# Substitutions in an antibody Fv against a bacterial acyl carrier protein

The target is a bacterial acyl carrier protein: METITRKKIEQSCLQTIAVEMGLKSNDLNTEMNLRDDLDIVSLDAMNIIMALEDEFKIEADIETVLEMQKVSDIIDHLEIRINS

The starting Fv, with heavy (H:) and light (L:) chains each numbered sequentially, is: VH: QITLKESGPTLVKPTQTLTLTCTFSGFSLSTSGMEVSWIRQPPGKALEWLASIDYDDDKSYNPSLKSRLTVTKDTSKNQVVLTMTNMDPVDTATYYCARIDGTYMDYWGQGTLVTVSS VL: DIQMTQSPSSLSTSVGDRVTITCRASQDILKFLAWYQQKPGKAPKLLIYDASKLQSGVASRFSGSGSGTDFTFTISSLQPEDVATYFCQQSFSDSLTFGQGTKLEIK

Structure prediction before any mutation:
């Protein structure tokens, strides 16, 4: 069984954030802080996570979601959940 | 205006090494998310992905051909170079380079036919 | 490698008809599938990405649907300029693979 590319996860994550926050995906990068750089608060984060869960057919780990600070943390979590 | 163009020899002999250059304009491999891919198509047959190289110099290769392929880039020249060793008549195909923006090939070069024959 | 199997291999139909082409993946690829059109002697052209999203500048008569392993490409009303070979392609894994193609002709 082949595993999903990290690049595809990254692209989908940045696109989802762009849609939810009204931003352009080309202005985003994976090292951005969700709160400090992107103004993503708890409600926004839940909407983003729910959209990603639907797209990737996964259920997020609540403890890990609560600890996410950067865009890359979301991507790391998704990569583990999708490929496990 | 985004364009890509393949250049290199159109006739090679069996066992020789093929070197193809993709020269592109309208985008740069210094831009995050940009990637260039090589695809070939034997006459009348399906497309076969060969190799890709991205803005971060991350390379990927078709597993069945990996030992014969090398892809490199020169970002300042907007060029990507494919090298394929030990060419055989079954490798006769049109070779394309294409831009990947994300994960799909949205702009393609016109292609170059490479014939492998004695 | 993820094998992509298209059906049918060829299709001949009339202008105005609805055309349906299917693509099946050998494993779940979620929505990470594209459809390309290739006219004789030309490079492929991207029509549909992420299974159902229409590429900019592509006519609205083209559409795609599906997720998982079974995907469908549809032309709602065939036009003369749609004579081409159509390919699906998965981008779920690092090893990109294409379907074998469906040759579309007009009766």

All structures and effects on binding are computed predictions, not measurements.

## Step 1: Y to V at H:55, D to K at L:28

The variant with Y to V at position H:55 and D to K at position L:28 is predicted to perform worse than the starting design. H:Y55 only grazes target E10, whereas L:D28 forms a salt bridge with target K57. Neither replacement holds a contact, and nearby L:L30 and L:F32 lose some packing. Reversing a charge that faces a lysine is the likelier cause, though the pair cannot establish this.

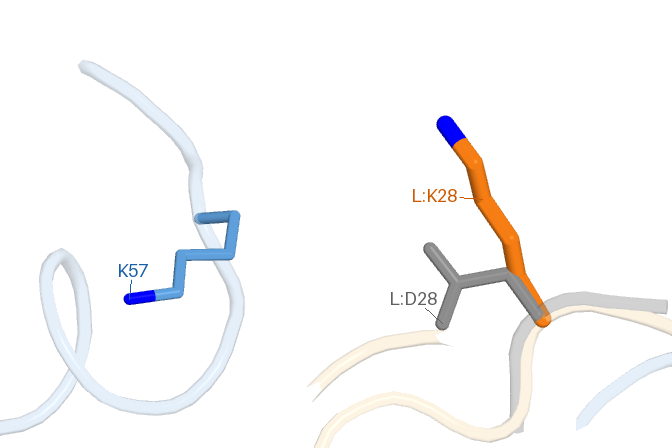
D to K at L:28 beside target K57, with the old side chain gray, the new one orange and target residues blue. Each close-up shows one of several predicted models, with close polar atoms joined by dashes; a bond that most other predictions lack is treated as absent in the text.

## Step 2: Q to L at L:27, D to T at L:94

Computed against the starting design, Q to L at position L:27 with D to T at position L:94 is strongly negative for binding. L:Q27 lies against target M1 and E2 and hydrogen-bonds to the E2 backbone, which a leucine side chain cannot do. L:D94 rests on target T5. The variant cannot be placed reliably on the target, so its contacts are unknown.

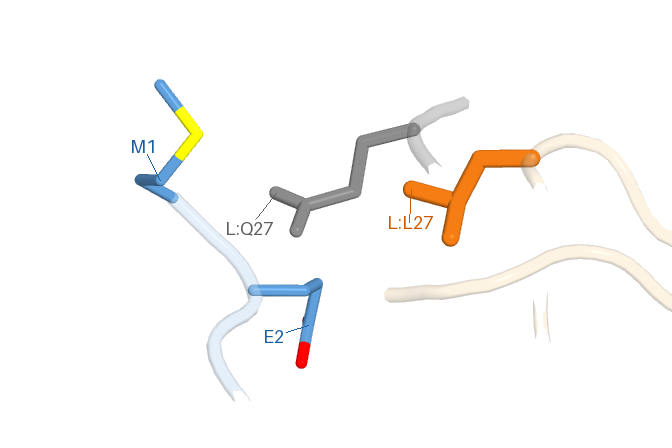
Q to L at L:27, with target M1 and E2.

## Step 3: D to N at H:54, Y to V at H:55

Were the binder to take on D to N at position H:54 and Y to V at position H:55, predicted binding would stay about the same. The salt bridge from H:D54 to target K7 disappears, as does the faint contact with target E10, while H:E35 settles against K7. That lysine has other acidic partners in H:E35 and H:D58, which may make one bridge dispensable. The tolerance of H:V55 here also points to L:K28 as the liability in step 1.

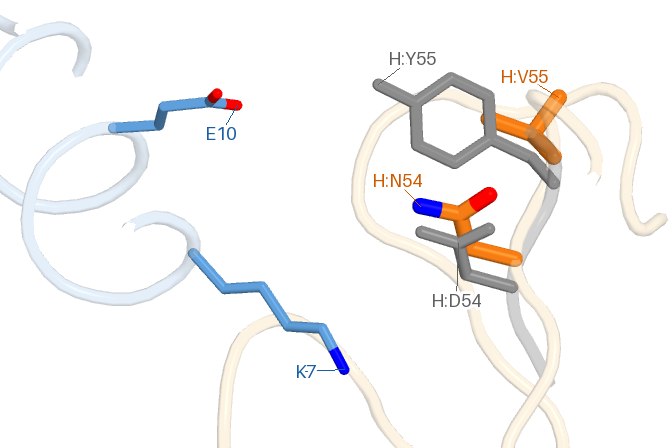
D to N at H:54 and Y to V at H:55, with target K7 and E10.

## Step 4: Q to V at L:27

With Q to V at position L:27, the modelled interface is likely far worse than that of the starting design. No dependable binding arrangement emerges, and this time a single substitution is responsible. Short, branched and nonpolar, valine presumably lacks both the reach and the hydrogen bond with which glutamine holds the target's N-terminus.

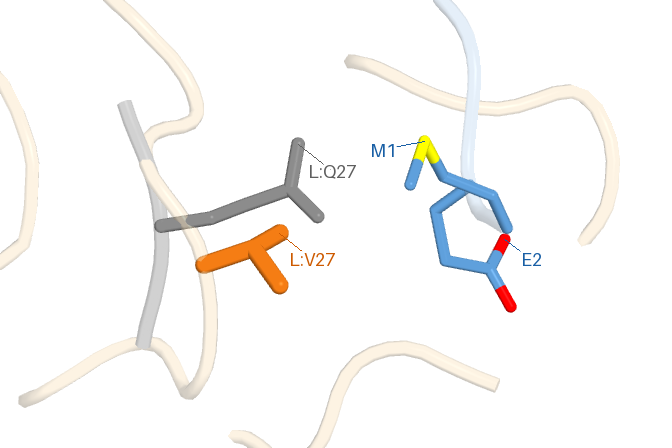
Q to V at L:27, with target M1 and E2.

## Step 5: Q to K at L:27, F to E at L:32

Q to K at position L:27 with F to E at position L:32 is worth a look because it severely impairs predicted binding. Besides the glutamine, the binder gives up a ring that lies across target I4, K8 and F56. Charges may suit these packing sites poorly, but the complex is too uncertain to show what either new residue does.

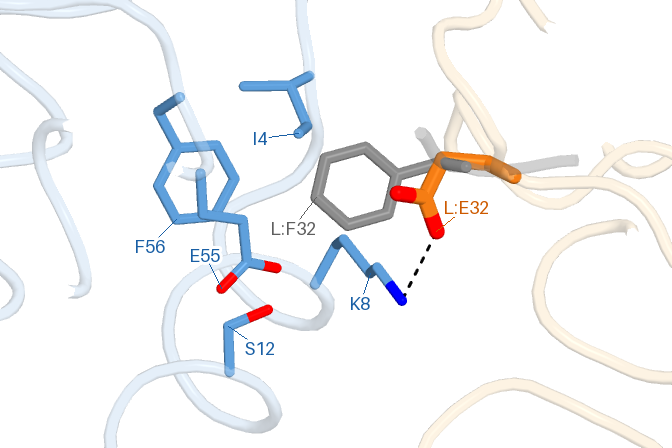
F to E at L:32, with target I4, K8, S12, E55 and F56.

## Step 6: S to T at H:32, F to Y at L:92

Carrying S to T at position H:32 and F to Y at position L:92, the Fv is expected to bind more strongly than the starting design. Where serine has no lasting contact, H:T32 hydrogen-bonds to the backbone of target L28. L:Y92 preserves the phenylalanine's packing against target T3 and I4 and its backbone hydrogen bond with T5, while H:E35 gains packing against target K7. The threonine's new bond is a plausible explanation, but neither substitution is tested alone. Both are carried forward.

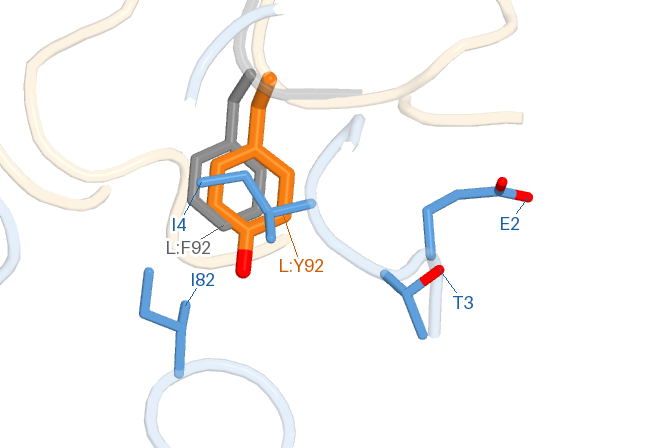
F to Y at L:92, with target E2, T3, I4 and I82.

## Step 7: M to Q at H:34, G to A at H:102

The variant with M to Q at position H:34 and G to A at position H:102 is predicted to perform on par with the best design so far. A marginal contact between H:M34 and target N26 goes, and the new methyl group of H:A102 meets target Q11. These small changes may cancel or simply matter little, and neither is kept.

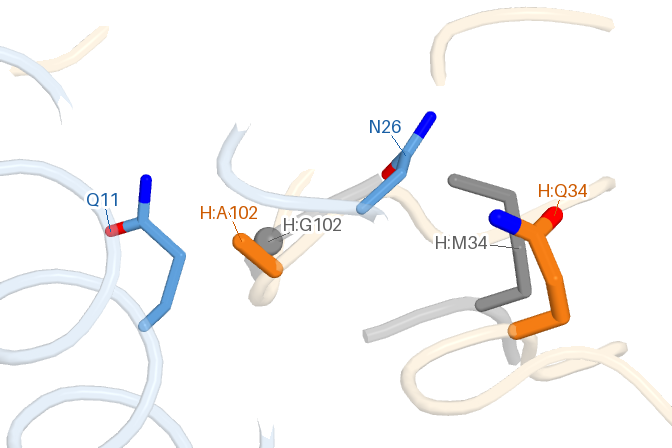
G to A at H:102 and M to Q at H:34, with target Q11 and N26.

## Step 8: G to H at H:102, Q to K at L:27

For G to H at position H:102 with Q to K at position L:27, the computed effect on binding is strongly negative. Histidine reaches target Q11 and hydrogen-bonds to S25, where glycine only brushes Q11. L:K27 retains the bond to the target E2 backbone but loses the packing against M1 and E2. The binder shifts, gaining backbone hydrogen bonds elsewhere while losing packing against target K7 and K8 and a bond from H:Y55 to target E10. Taken with the other L:27 variants, this suggests that glutamine's fit matters as well as its hydrogen bond.

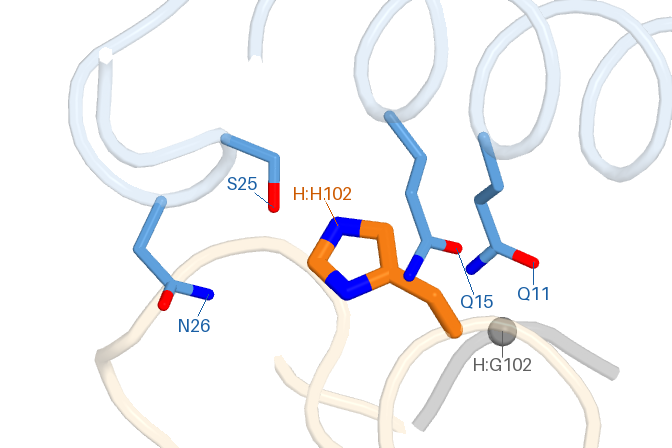
G to H at H:102, with target Q11, Q15, S25 and N26.

## Step 9: Y to T at H:104, Y to K at L:92

Were the binder to adopt Y to T at position H:104 and Y to K at position L:92, a large loss of binding would be expected. H:104 loses only a glancing contact with target K8. L:K92 still meets target I4 and finds the E2 backbone, but gives up the packing against T3 and the backbone bond with T5. An aromatic ring at L:92 may help keep the two backbones aligned, although the loss of H:Y104 could also contribute.

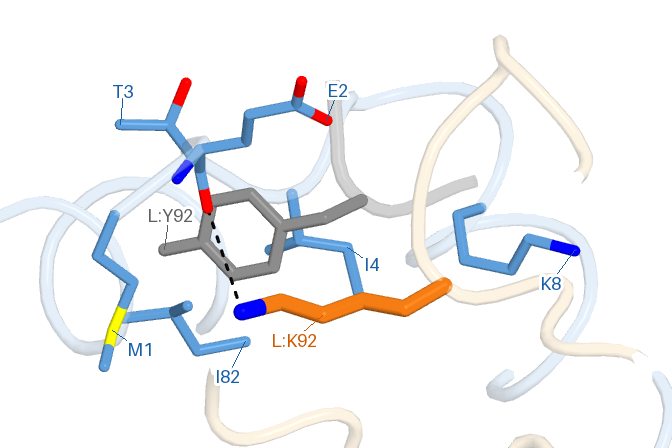
Y to K at L:92, with target M1, E2, T3, I4, K8 and I82.

## Step 10: L to V at L:30

With L to V at position L:30, the predicted interface is likely worse than that of the best design so far. Valine keeps leucine's contact with target F56 and adds E55, but the binder moves. The L:D50 salt bridge to target K8 is lost, along with heavy-chain contacts to K7 and E10. The shorter side chain may reach its patch only at the expense of contacts elsewhere.

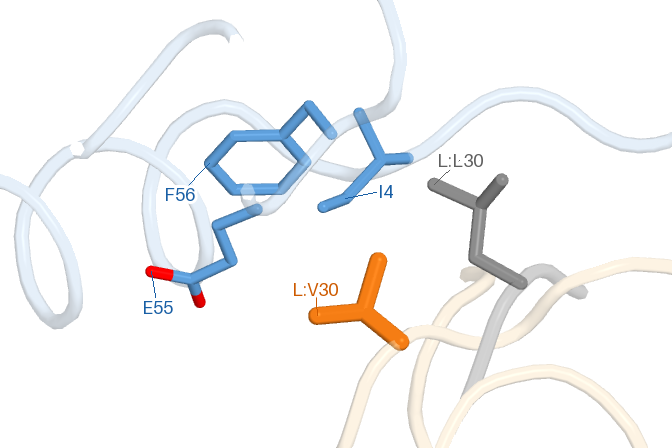
L to V at L:30, with target I4, E55 and F56.

## Step 11: F to L at L:32

F to L at position L:32 deserves attention because it impairs predicted binding. Phenylalanine spans target I4, K8 and F56, whereas leucine merely skims I4, and H:E35 also loses its packing against target K7. Hydrophobic character alone appears insufficient to replace the ring in this setting.

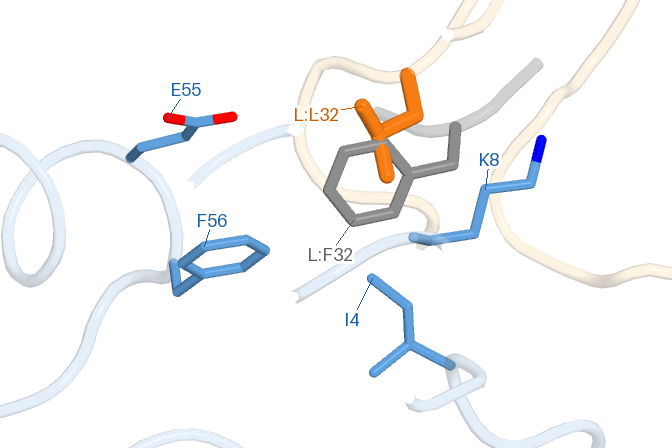
F to L at L:32, with target I4, K8, E55 and F56.

## Step 12: D to S at L:50, Y to P at L:92

Carrying D to S at position L:50 and Y to P at position L:92, the Fv is predicted to be a far weaker binder than the best design so far. Serine cannot replace the salt bridge to target K8. Proline removes the aromatic surface against target T3 and I4 and constrains the backbone that pairs with T5. Either could be costly, but no trustworthy structure is available to tell.

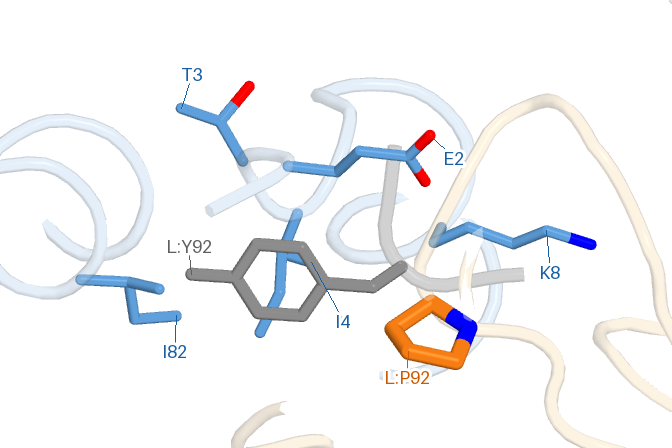
Y to P at L:92, with target E2, T3, I4, K8 and I82.

## Step 13: G to L at H:33

Against the target, the variant with G to L at position H:33 is predicted to outperform the best design so far. Glycine makes no stable contact, while leucine lies against target E10, Q11 and L14. It probably helps by covering a stretch of helix where L14 and the methylene groups of two polar residues offer a nonpolar surface. The substitution is carried forward.

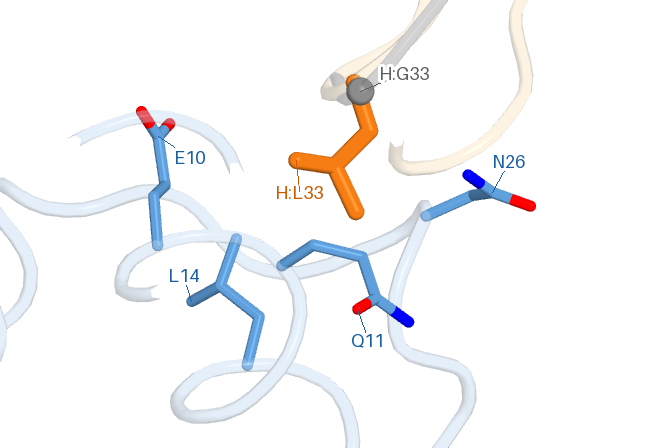
G to L at H:33, with target E10, Q11, L14 and N26.

## Step 14: F to E at L:32

Computed against the best design so far, F to E at position L:32 is negative for binding. Glutamate forms a salt bridge with target K8, but abandons I4 and F56 and sits near the negative charge of target E55. The new ion pair apparently does not repay the lost packing and the likely repulsion.

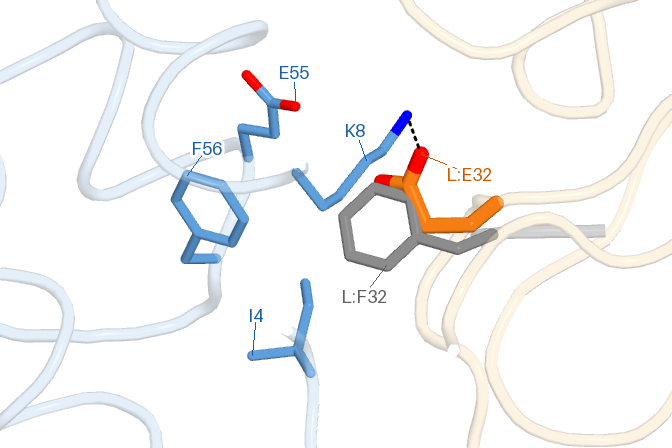
F to E at L:32, with target I4, K8, E55 and F56.

## Step 15: L to G at H:33, D to E at L:94

Were the binder to take on L to G at position H:33 and D to E at position L:94, predicted binding would fall. Glycine vacates the helix surface, and the longer L:E94 hardly meets target T5, to which aspartate hydrogen-bonds. Heavy-chain bonds to target L28 and E10 also go, although L:K31 gains a salt bridge with target E55. Undoing step 13 could account for the decline, leaving the share of L:E94 uncertain.

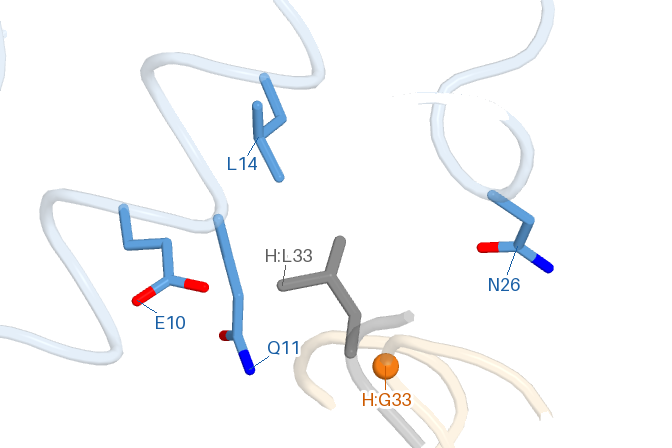
L to G at H:33, with target E10, Q11, L14 and N26.

## Step 16: T to L at H:32, D to Y at H:54

With T to L at position H:32 and D to Y at position H:54, the modelled interface is likely far worse than that of the best design so far. Threonine's hydrogen bonds to target N26 and L28 give way to faint leucine contacts with L14, S25 and L28. H:Y54 leans on target K7, and H:D56 takes over the salt bridge. Since step 3 tolerates the loss of H:D54, suspicion falls on H:L32, though the bulk of tyrosine may also count.

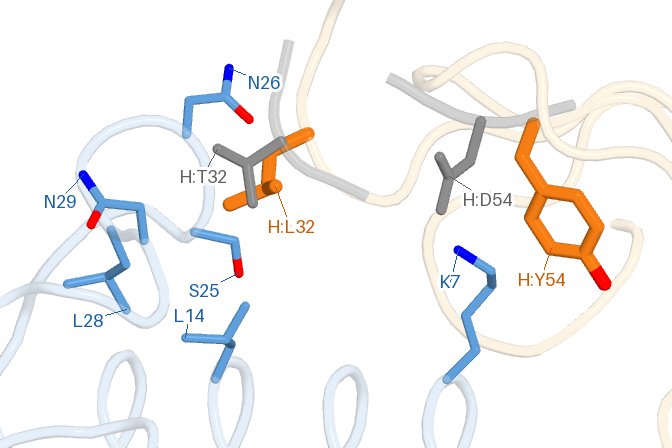
T to L at H:32 and D to Y at H:54, with target K7, L14, S25, N26, L28 and N29.

## Step 17: E to G at H:35, F to V at L:32

E to G at position H:35 with F to V at position L:32 is worth a look because it greatly improves predicted binding. H:35 loses its contact with target K7, and L:V32 retains target K8 but not I4 or F56. Elsewhere, H:T32 gains packing against target L28, H:T103 hydrogen-bonds to target Q11, and H:D56 approaches the like-charged E10. The contacts at the substituted positions do not explain the gain. Smaller side chains may let the heavy-chain loops seat better, but neither substitution can be credited alone. Both are kept.

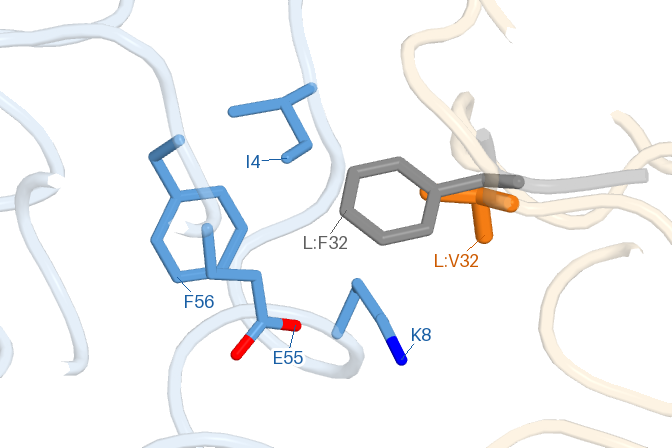
F to V at L:32, with target I4, K8, E55 and F56.

## The resulting design and the target's preferences

The best design overall comes from step 17 and is predicted to bind far better than the start. It carries H:T32, H:L33, H:G35, L:V32 and L:Y92.

Its sequence is: VH: QITLKESGPTLVKPTQTLTLTCTFSGFSLSTTLMGVSWIRQPPGKALEWLASIDYDDDKSYNPSLKSRLTVTKDTSKNQVVLTMTNMDPVDTATYYCARIDGTYMDYWGQGTLVTVSS VL: DIQMTQSPSSLSTSVGDRVTITCRASQDILKVLAWYQQKPGKAPKLLIYDASKLQSGVASRFSGSGSGTDFTFTISSLQPEDVATYFCQQSYSDSLTFGQGTKLEIK

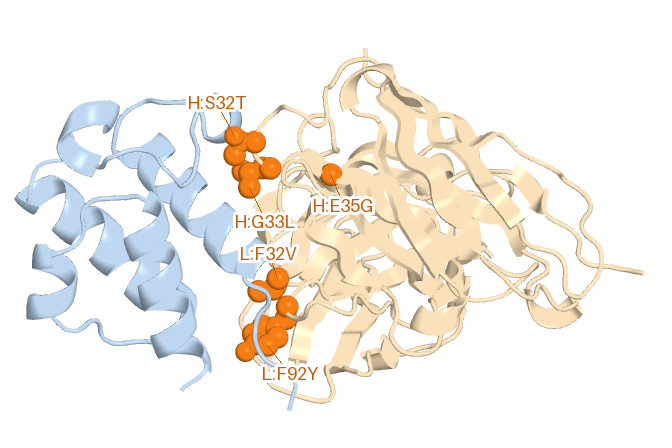
The whole final complex, with the target pale blue, the binder pale orange and side chains that differ from the start as orange spheres.

The predictions favor a light chain that holds the target's N-terminal segment, with glutamine at L:27 against M1 and E2, an aromatic residue at L:92 along T3 to T5, and aspartate at L:94 bonded to T5. Leucine at L:30 covers target F56, and aspartate at L:50 pairs with target K8. On the heavy chain, they favor a small hydrogen-bonding residue, threonine, at H:32 beside target N26 and L28, and hydrophobic leucine at H:33 against target E10, Q11 and L14.

They disfavor nonpolar or positive replacements at L:27, shortening L:30, and the combinations that put lysine or proline at L:92. At L:32, leucine and glutamate fare worse than phenylalanine, while valine is favored in the one setting tried, together with glycine at H:35. Salt bridges alone are a poor guide: a new one to target K8 accompanies weaker predicted binding, and the best design does without those to K7, E55 and K57.